Target: bacterial 2-amino-4-hydroxy-6-hydroxymethyldihydropteridine pyrophosphokinase

Target sequence: MPEQYTAYLSIGSNRGSKADNLDQALAELEKQDHTRIITVSPYYRTEPRDYADQDWFVNAVVKIRTILAPDDLLGYLKSIEKRIDTEGKPFRYGPRVIDLDIVLYDTLVLRSEELDIPHPKMHERGFVLQPLCDIDPHILHPVLNKTCNTLLDEIKINENQGIIPFNNSDLKN

Starting binder sequence: MSELRKQYIDGGVRWWKANDKVMAALRQGLPPDPDDEAEELRLWAEAQELHRRYMEEKAREAAA

Computed backbone of the complex, before any changes:
């Protein structure tokens, strides 16, 4: 049955002009008529885990509507990553400047070599759960049967990861 | 195949654009234009058939 699907994407960058990379990813997402942005979370600054030479991230979650099947959506996201990487650096290879991941796709549970939905680590990641909760705090994880709020509360006890709103003090970097 | 995938995506987009016209009227509390309704239904049926054929092709490729 043809229909439009709701998906949630995690977007992140720790290289170059990080917030501009996210802005460009959002603009790219709407360039094709098969996908539309519904809601963009606030941007967050996320501390690196434990390495002094790893730069901090800007992270957000975006809610989209799409007519693409999950594997076609993944291919679309990979094409955007590649386009931004190419425009953001002189070489064809090297570290990516933007990451786009599928977090949820309606209530689908999918496990394959190329794609897992729900994202297998979303429930462990504050940089996913916090912005997801900003959009839809009561959305259920279709495997764990817990809301985003519940999952976020659970990791705050076990994760001491610095996640702060980007808009306040980070424009100097 | 690659051509069927393109047809599936393009058919979905054509339907979605036609659906926009119908939904815009409904959001204003107005009855949709009958020509817009007929076009939306026609494109929905076409998109449904392309979706069915594409999913069958993907299943055939996965089984091979």

Every structure and outcome here reflects how a computer model sees the interface, and none comes from a laboratory measurement.

## Mutant 1

Problem: The starting binder is the first template, the best design so far. Its Y8, in helix 1, hydrogen-bonds to the backbone of target I67. What does Y8->I do?

Solution: It is predicted to be very harmful, and the model cannot place the binder reliably. Isoleucine lacks both the ring and the hydroxyl that probably anchor this spot.

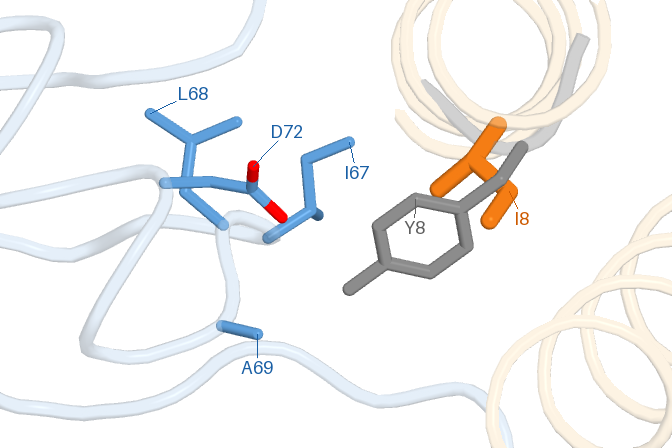
Y8->I overlaid on the template's pose near target I67, L68, A69 and D72, with the old side chain gray, the new one orange and target residues blue. Here and below, any dashes link polar atoms that lie close in one sampled model; the text goes by what most predictions agree on, which may be fewer bonds.

## Mutant 2

Problem: Binder Y54, in helix 2, rests against target D72 and hydrogen-bonds to it. How does Y54->F fare?

Solution: This mutant comes out far behind in the prediction, with no dependable pose. Only the hydroxyl is removed, which suggests that its bond to the carboxylate is central.

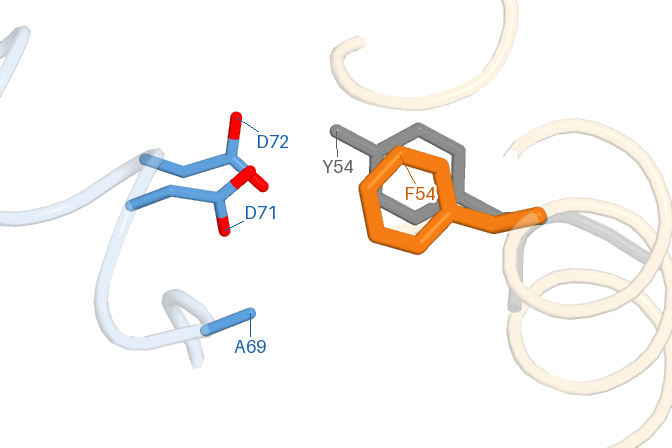
Y54->F overlaid on the template's pose near target A69, D71 and D72.

## Mutant 3

Problem: Binder D20, in helix 1, forms a salt bridge with target R36, while Y54 holds target D72. What follows from D20->S with Y54->V?

Solution: The pair is computed to be strongly unfavorable, leaving the binder's placement uncertain. Serine has no charge and valine no hydroxyl, so either mutation could be responsible.

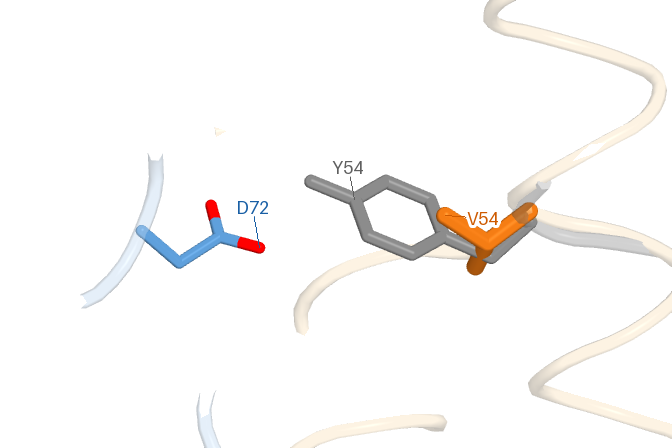
Y54->V overlaid on the template's pose beside target D72.

## Mutant 4

Problem: Binder R5, in helix 1, lies against target D72 in a salt bridge. What is the effect of R5->Q?

Solution: It is expected to enhance affinity, and the mutant becomes the template. Q5 hydrogen-bonds to D72, while binder I9 gains contact with target I67 and binder Q48 with target E3. A shorter, neutral donor may let the helices settle more closely.

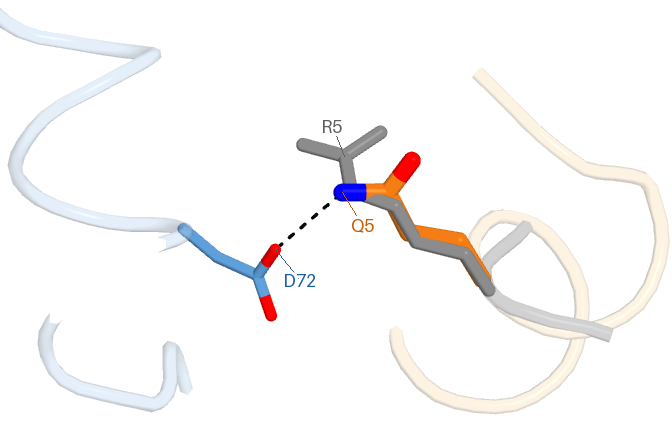
R5->Q beside target D72.

## Mutant 5

Problem: In binder helix 2, L41 has no consistent target contact and H51 only grazes target Y5. What comes of L41->Q with H51->K?

Solution: The pair is predicted to be harmless but no real gain, so the template stays. Q41 remains unengaged, while K51 forms a salt bridge with target E3 and a hydrogen bond to Y5. Losses may offset these: binder Y8 gives up a bond to the target A69 backbone, and binder I9 leaves target I67.

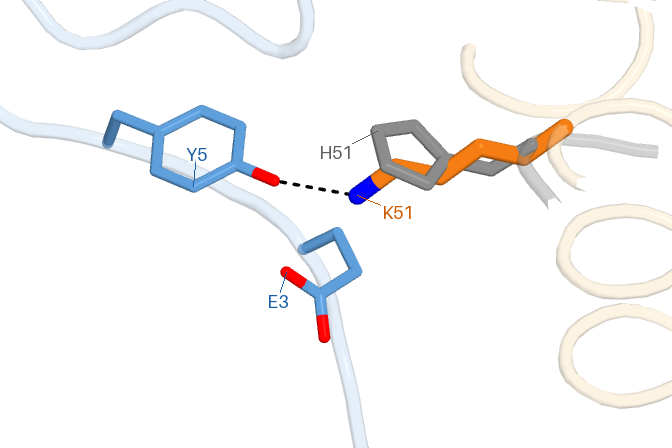
H51->K near target E3 and Y5.

## Mutant 6

Problem: Binder D20 pairs with the positive charge of target R36. How does D20->E compare?

Solution: It comes out far behind in the prediction, and no trustworthy pose emerges. The charge is unchanged, so glutamate's extra length may be a poor fit.

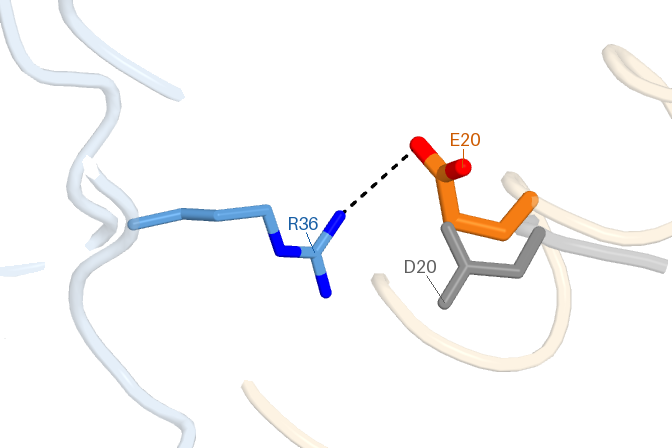
D20->E beside target R36.

## Mutant 7

Problem: Binder Y8 now leans on target D72 and hydrogen-bonds to both it and the target A69 backbone. What does Y8->K bring?

Solution: It is expected to reduce affinity. K8 forms a salt bridge with D72, binder I9 loses target I67, and helix 2 reshuffles its contacts along target M1 to E3. Charge pairing apparently cannot replace tyrosine's packing and backbone bond.

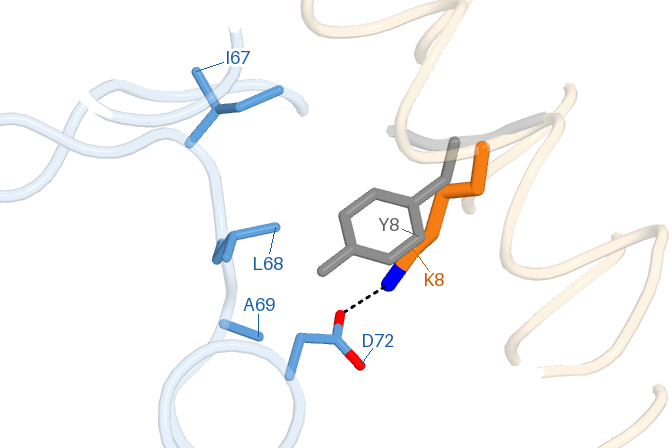
Y8->K near target I67, L68, A69 and D72.

## Mutant 8

Problem: In binder helix 2, E40 has no lasting target contact and Q48 touches target E3. What happens with E40->K and Q48->M?

Solution: Together they are predicted to be very harmful, and the model finds no convincing pose. One reverses a charge and the other removes a polar amide, but the contacts do not reveal which matters.

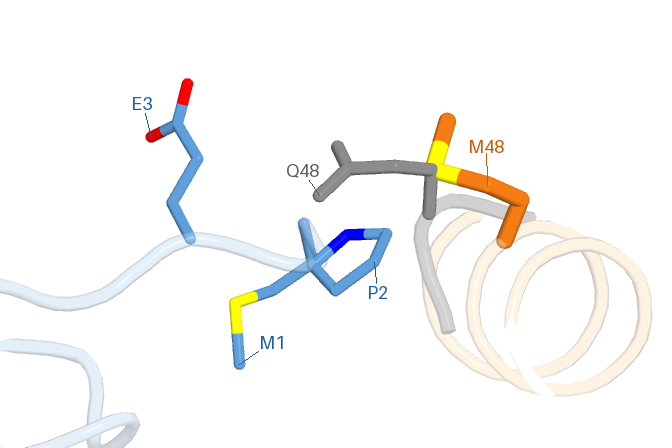
Q48->M near target M1, P2 and E3.

## Mutant 9

Problem: Binder Q5 hydrogen-bonds to target D72, and binder I9 nestles against target H34, I67 and L68. How do Q5->F and I9->V fare together?

Solution: They are computed to be highly unfavorable, with no reliable docking. Phenylalanine cannot supply the hydrogen bond and valine fills less space, so either or both may be at fault.

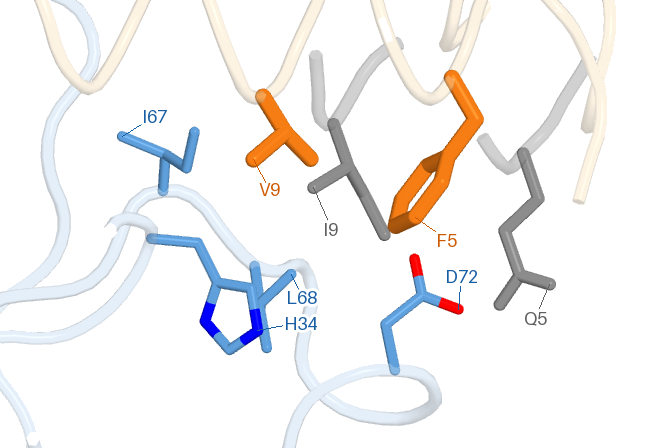
Q5->F and I9->V near target H34, I67, L68 and D72.

## Mutant 10

Problem: Binder I9, in helix 1, covers target H34, I67 and L68. What does I9->E do?

Solution: It is expected to reduce affinity sharply, and the pose becomes uncertain. Pressing a carboxylate against this largely hydrophobic patch probably strips it of water without compensation.

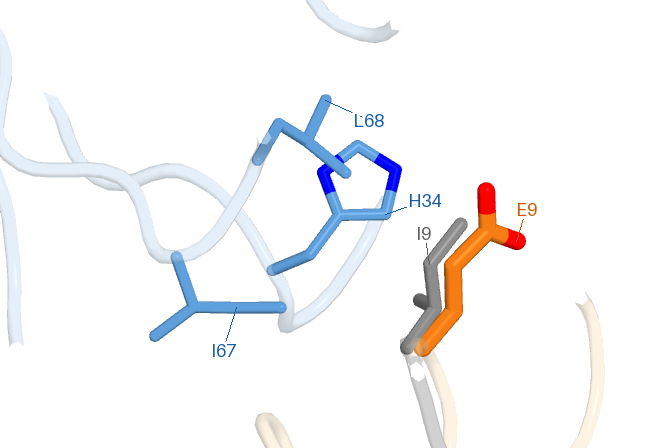
I9->E overlaid on the template's pose near target H34, I67 and L68.

## Mutant 11

Problem: In binder helix 2, W44 sits against target M1 and hydrogen-bonds to its backbone, while H51 skims target Y5. What results from W44->R with H51->K?

Solution: The pair comes out ahead in the prediction and is carried into the template. K51 hydrogen-bonds to Y5, R44 finds no stable partner, and binder I9 loses target I67. Lysine's reach may help, but neither mutation is tested alone, so the credit cannot be assigned.

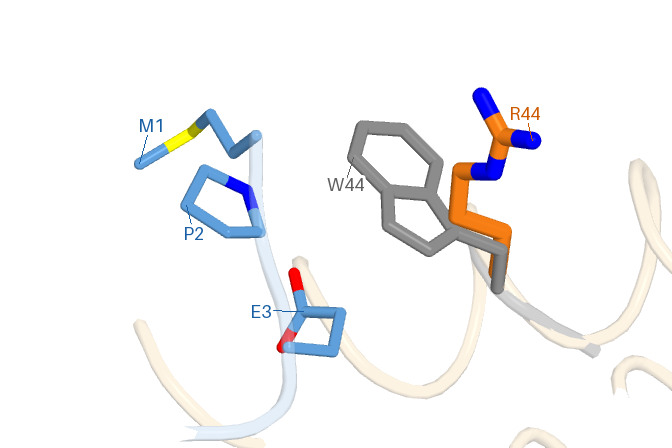
W44->R near target M1, P2 and E3.

## Mutant 12

Problem: Binder Y54 still touches and hydrogen-bonds to target D72. What is the outcome of Y54->L?

Solution: It is computed to be strongly unfavorable. L54 makes no persistent contact. Although binder R44 and A47 reach the target's N-terminus, binder Y8 loses its bonds to the target backbone and binder W15 leaves target E3. Removing this anchor seems to disturb the other helix too.

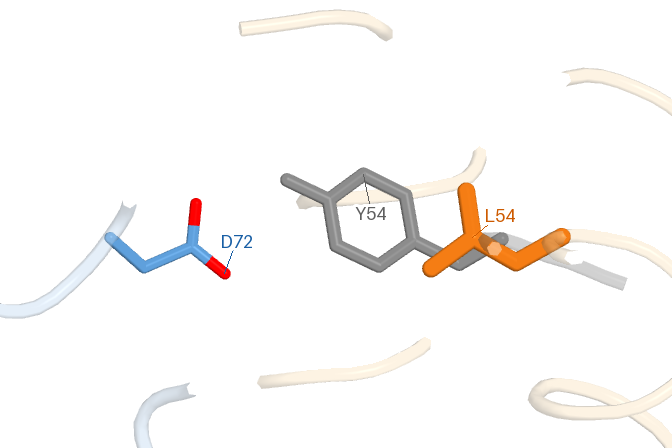
Y54->L beside target D72.

## Mutant 13

Problem: Binder L41, in helix 2, has no regular contact with the target. What does L41->Q do by itself?

Solution: It is predicted to be helpful and joins the template. Q41 also stays clear of the target, but binder I9 regains target I67, and binder Y8 trades its bond to the I67 backbone for one to target D72. The effect is presumably indirect and may depend on context, since mutant 5 included it without gain.

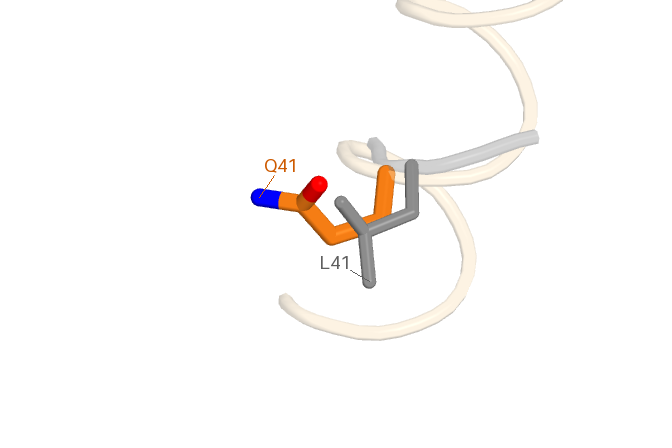
L41->Q, with no target residue close enough to be drawn.

## Mutant 14

Problem: Binder Q48 now only brushes target M1. How does Q48->V compare?

Solution: It comes out about level in the prediction, and the template is kept. V48 lightly touches target M1 and E3, suggesting that this edge position contributes little.

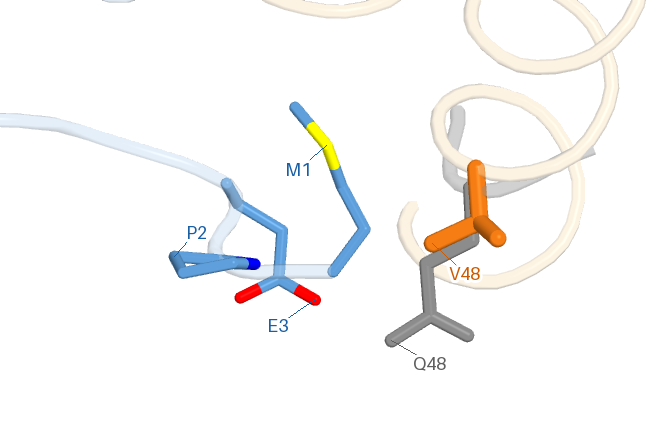
Q48->V near target M1, P2 and E3.

## Mutant 15

Problem: Binder Y8 lies against target D72, bonding to it and to the target A69 backbone. What follows from Y8->R?

Solution: A large reduction in affinity is expected, with no credible pose. As with lysine, a flexible positive side chain seems a poor substitute for a rigid ring and its hydroxyl.

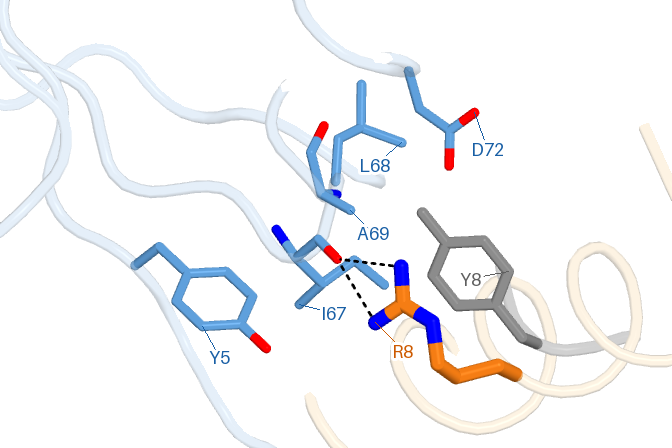
Y8->R near target Y5, I67, L68, A69 and D72.

## Mutant 16

Problem: Binder D20 forms its salt bridge with target R36, and binder R44 has no steady partner. What comes of D20->E with R44->A?

Solution: The pair is predicted to be harmful. E20 keeps the bridge and A44 meets target P2, but binder Y8 loses its bond to target D72 and binder I9 slips off target I67. Given mutant 6, the longer acid may be displacing helix 1, though A44 could contribute.

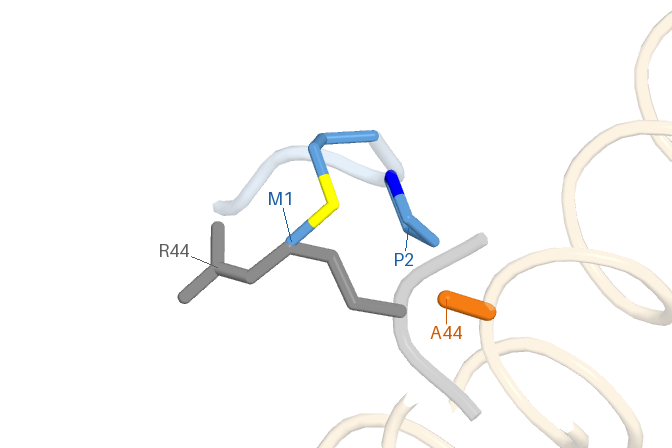
R44->A near target M1 and P2.

## Mutant 17

Problem: Binder Y54 offers target D72 both its ring and a hydrogen bond. How does Y54->M fare?

Solution: This mutant comes out far behind in the prediction. M54 scarcely reaches D72, and binder I9 loses target I67. Like every replacement tried here, methionine lacks the hydroxyl that D72 appears to need.

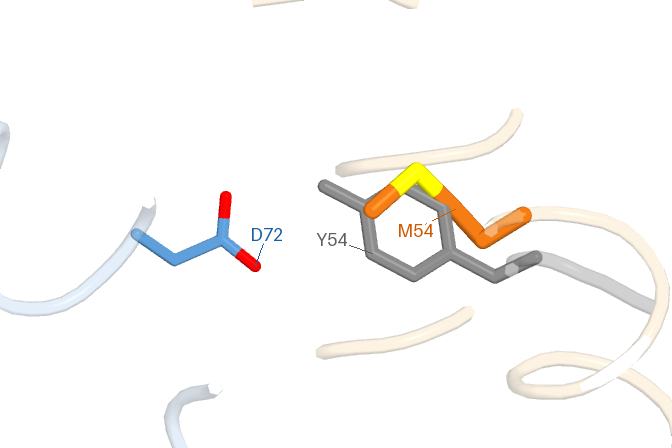
Y54->M beside target D72.

## What the target wants

The best design is mutant 13, which carries R5->Q, L41->Q, W44->R and H51->K. It comes out far ahead of the start in the prediction, with a confidently modelled interface.

Final binder sequence: MSELQKQYIDGGVRWWKANDKVMAALRQGLPPDPDDEAEEQRLRAEAQELKRRYMEEKAREAAA

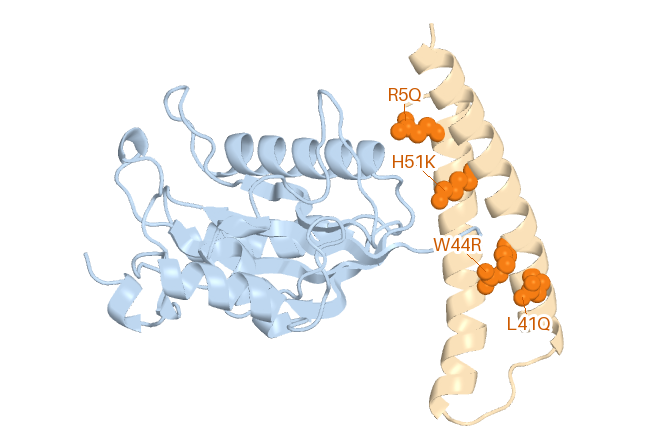
The final complex, with the target pale blue, the binder pale orange and the side chains that differ from the start as orange spheres.

The predictions favor surrounding target D72 with neutral hydrogen-bond donors: glutamine at binder position 5 and tyrosines at 8 and 54, with Y8 also reaching the target backbone. They favor hydrophobic binder I9 against target H34, I67 and L68, and the short acid D20 opposite target R36.

Binder V13, W15 and W16 add packing, with W16 spanning a broad patch that includes target H34, R36 and I67. Binder K17 and K58 pair with target D33 and D71. None of these binder residues is mutated, so their importance is inferred from contacts alone.

The binder's edge appears more adaptable: the predictions favor glutamine at 41 and the combination of R44 with K51, which bonds to target Y5, and they tolerate valine at 48. They argue against replacing either anchoring tyrosine, putting an acid at 9 or lengthening the acid at 20.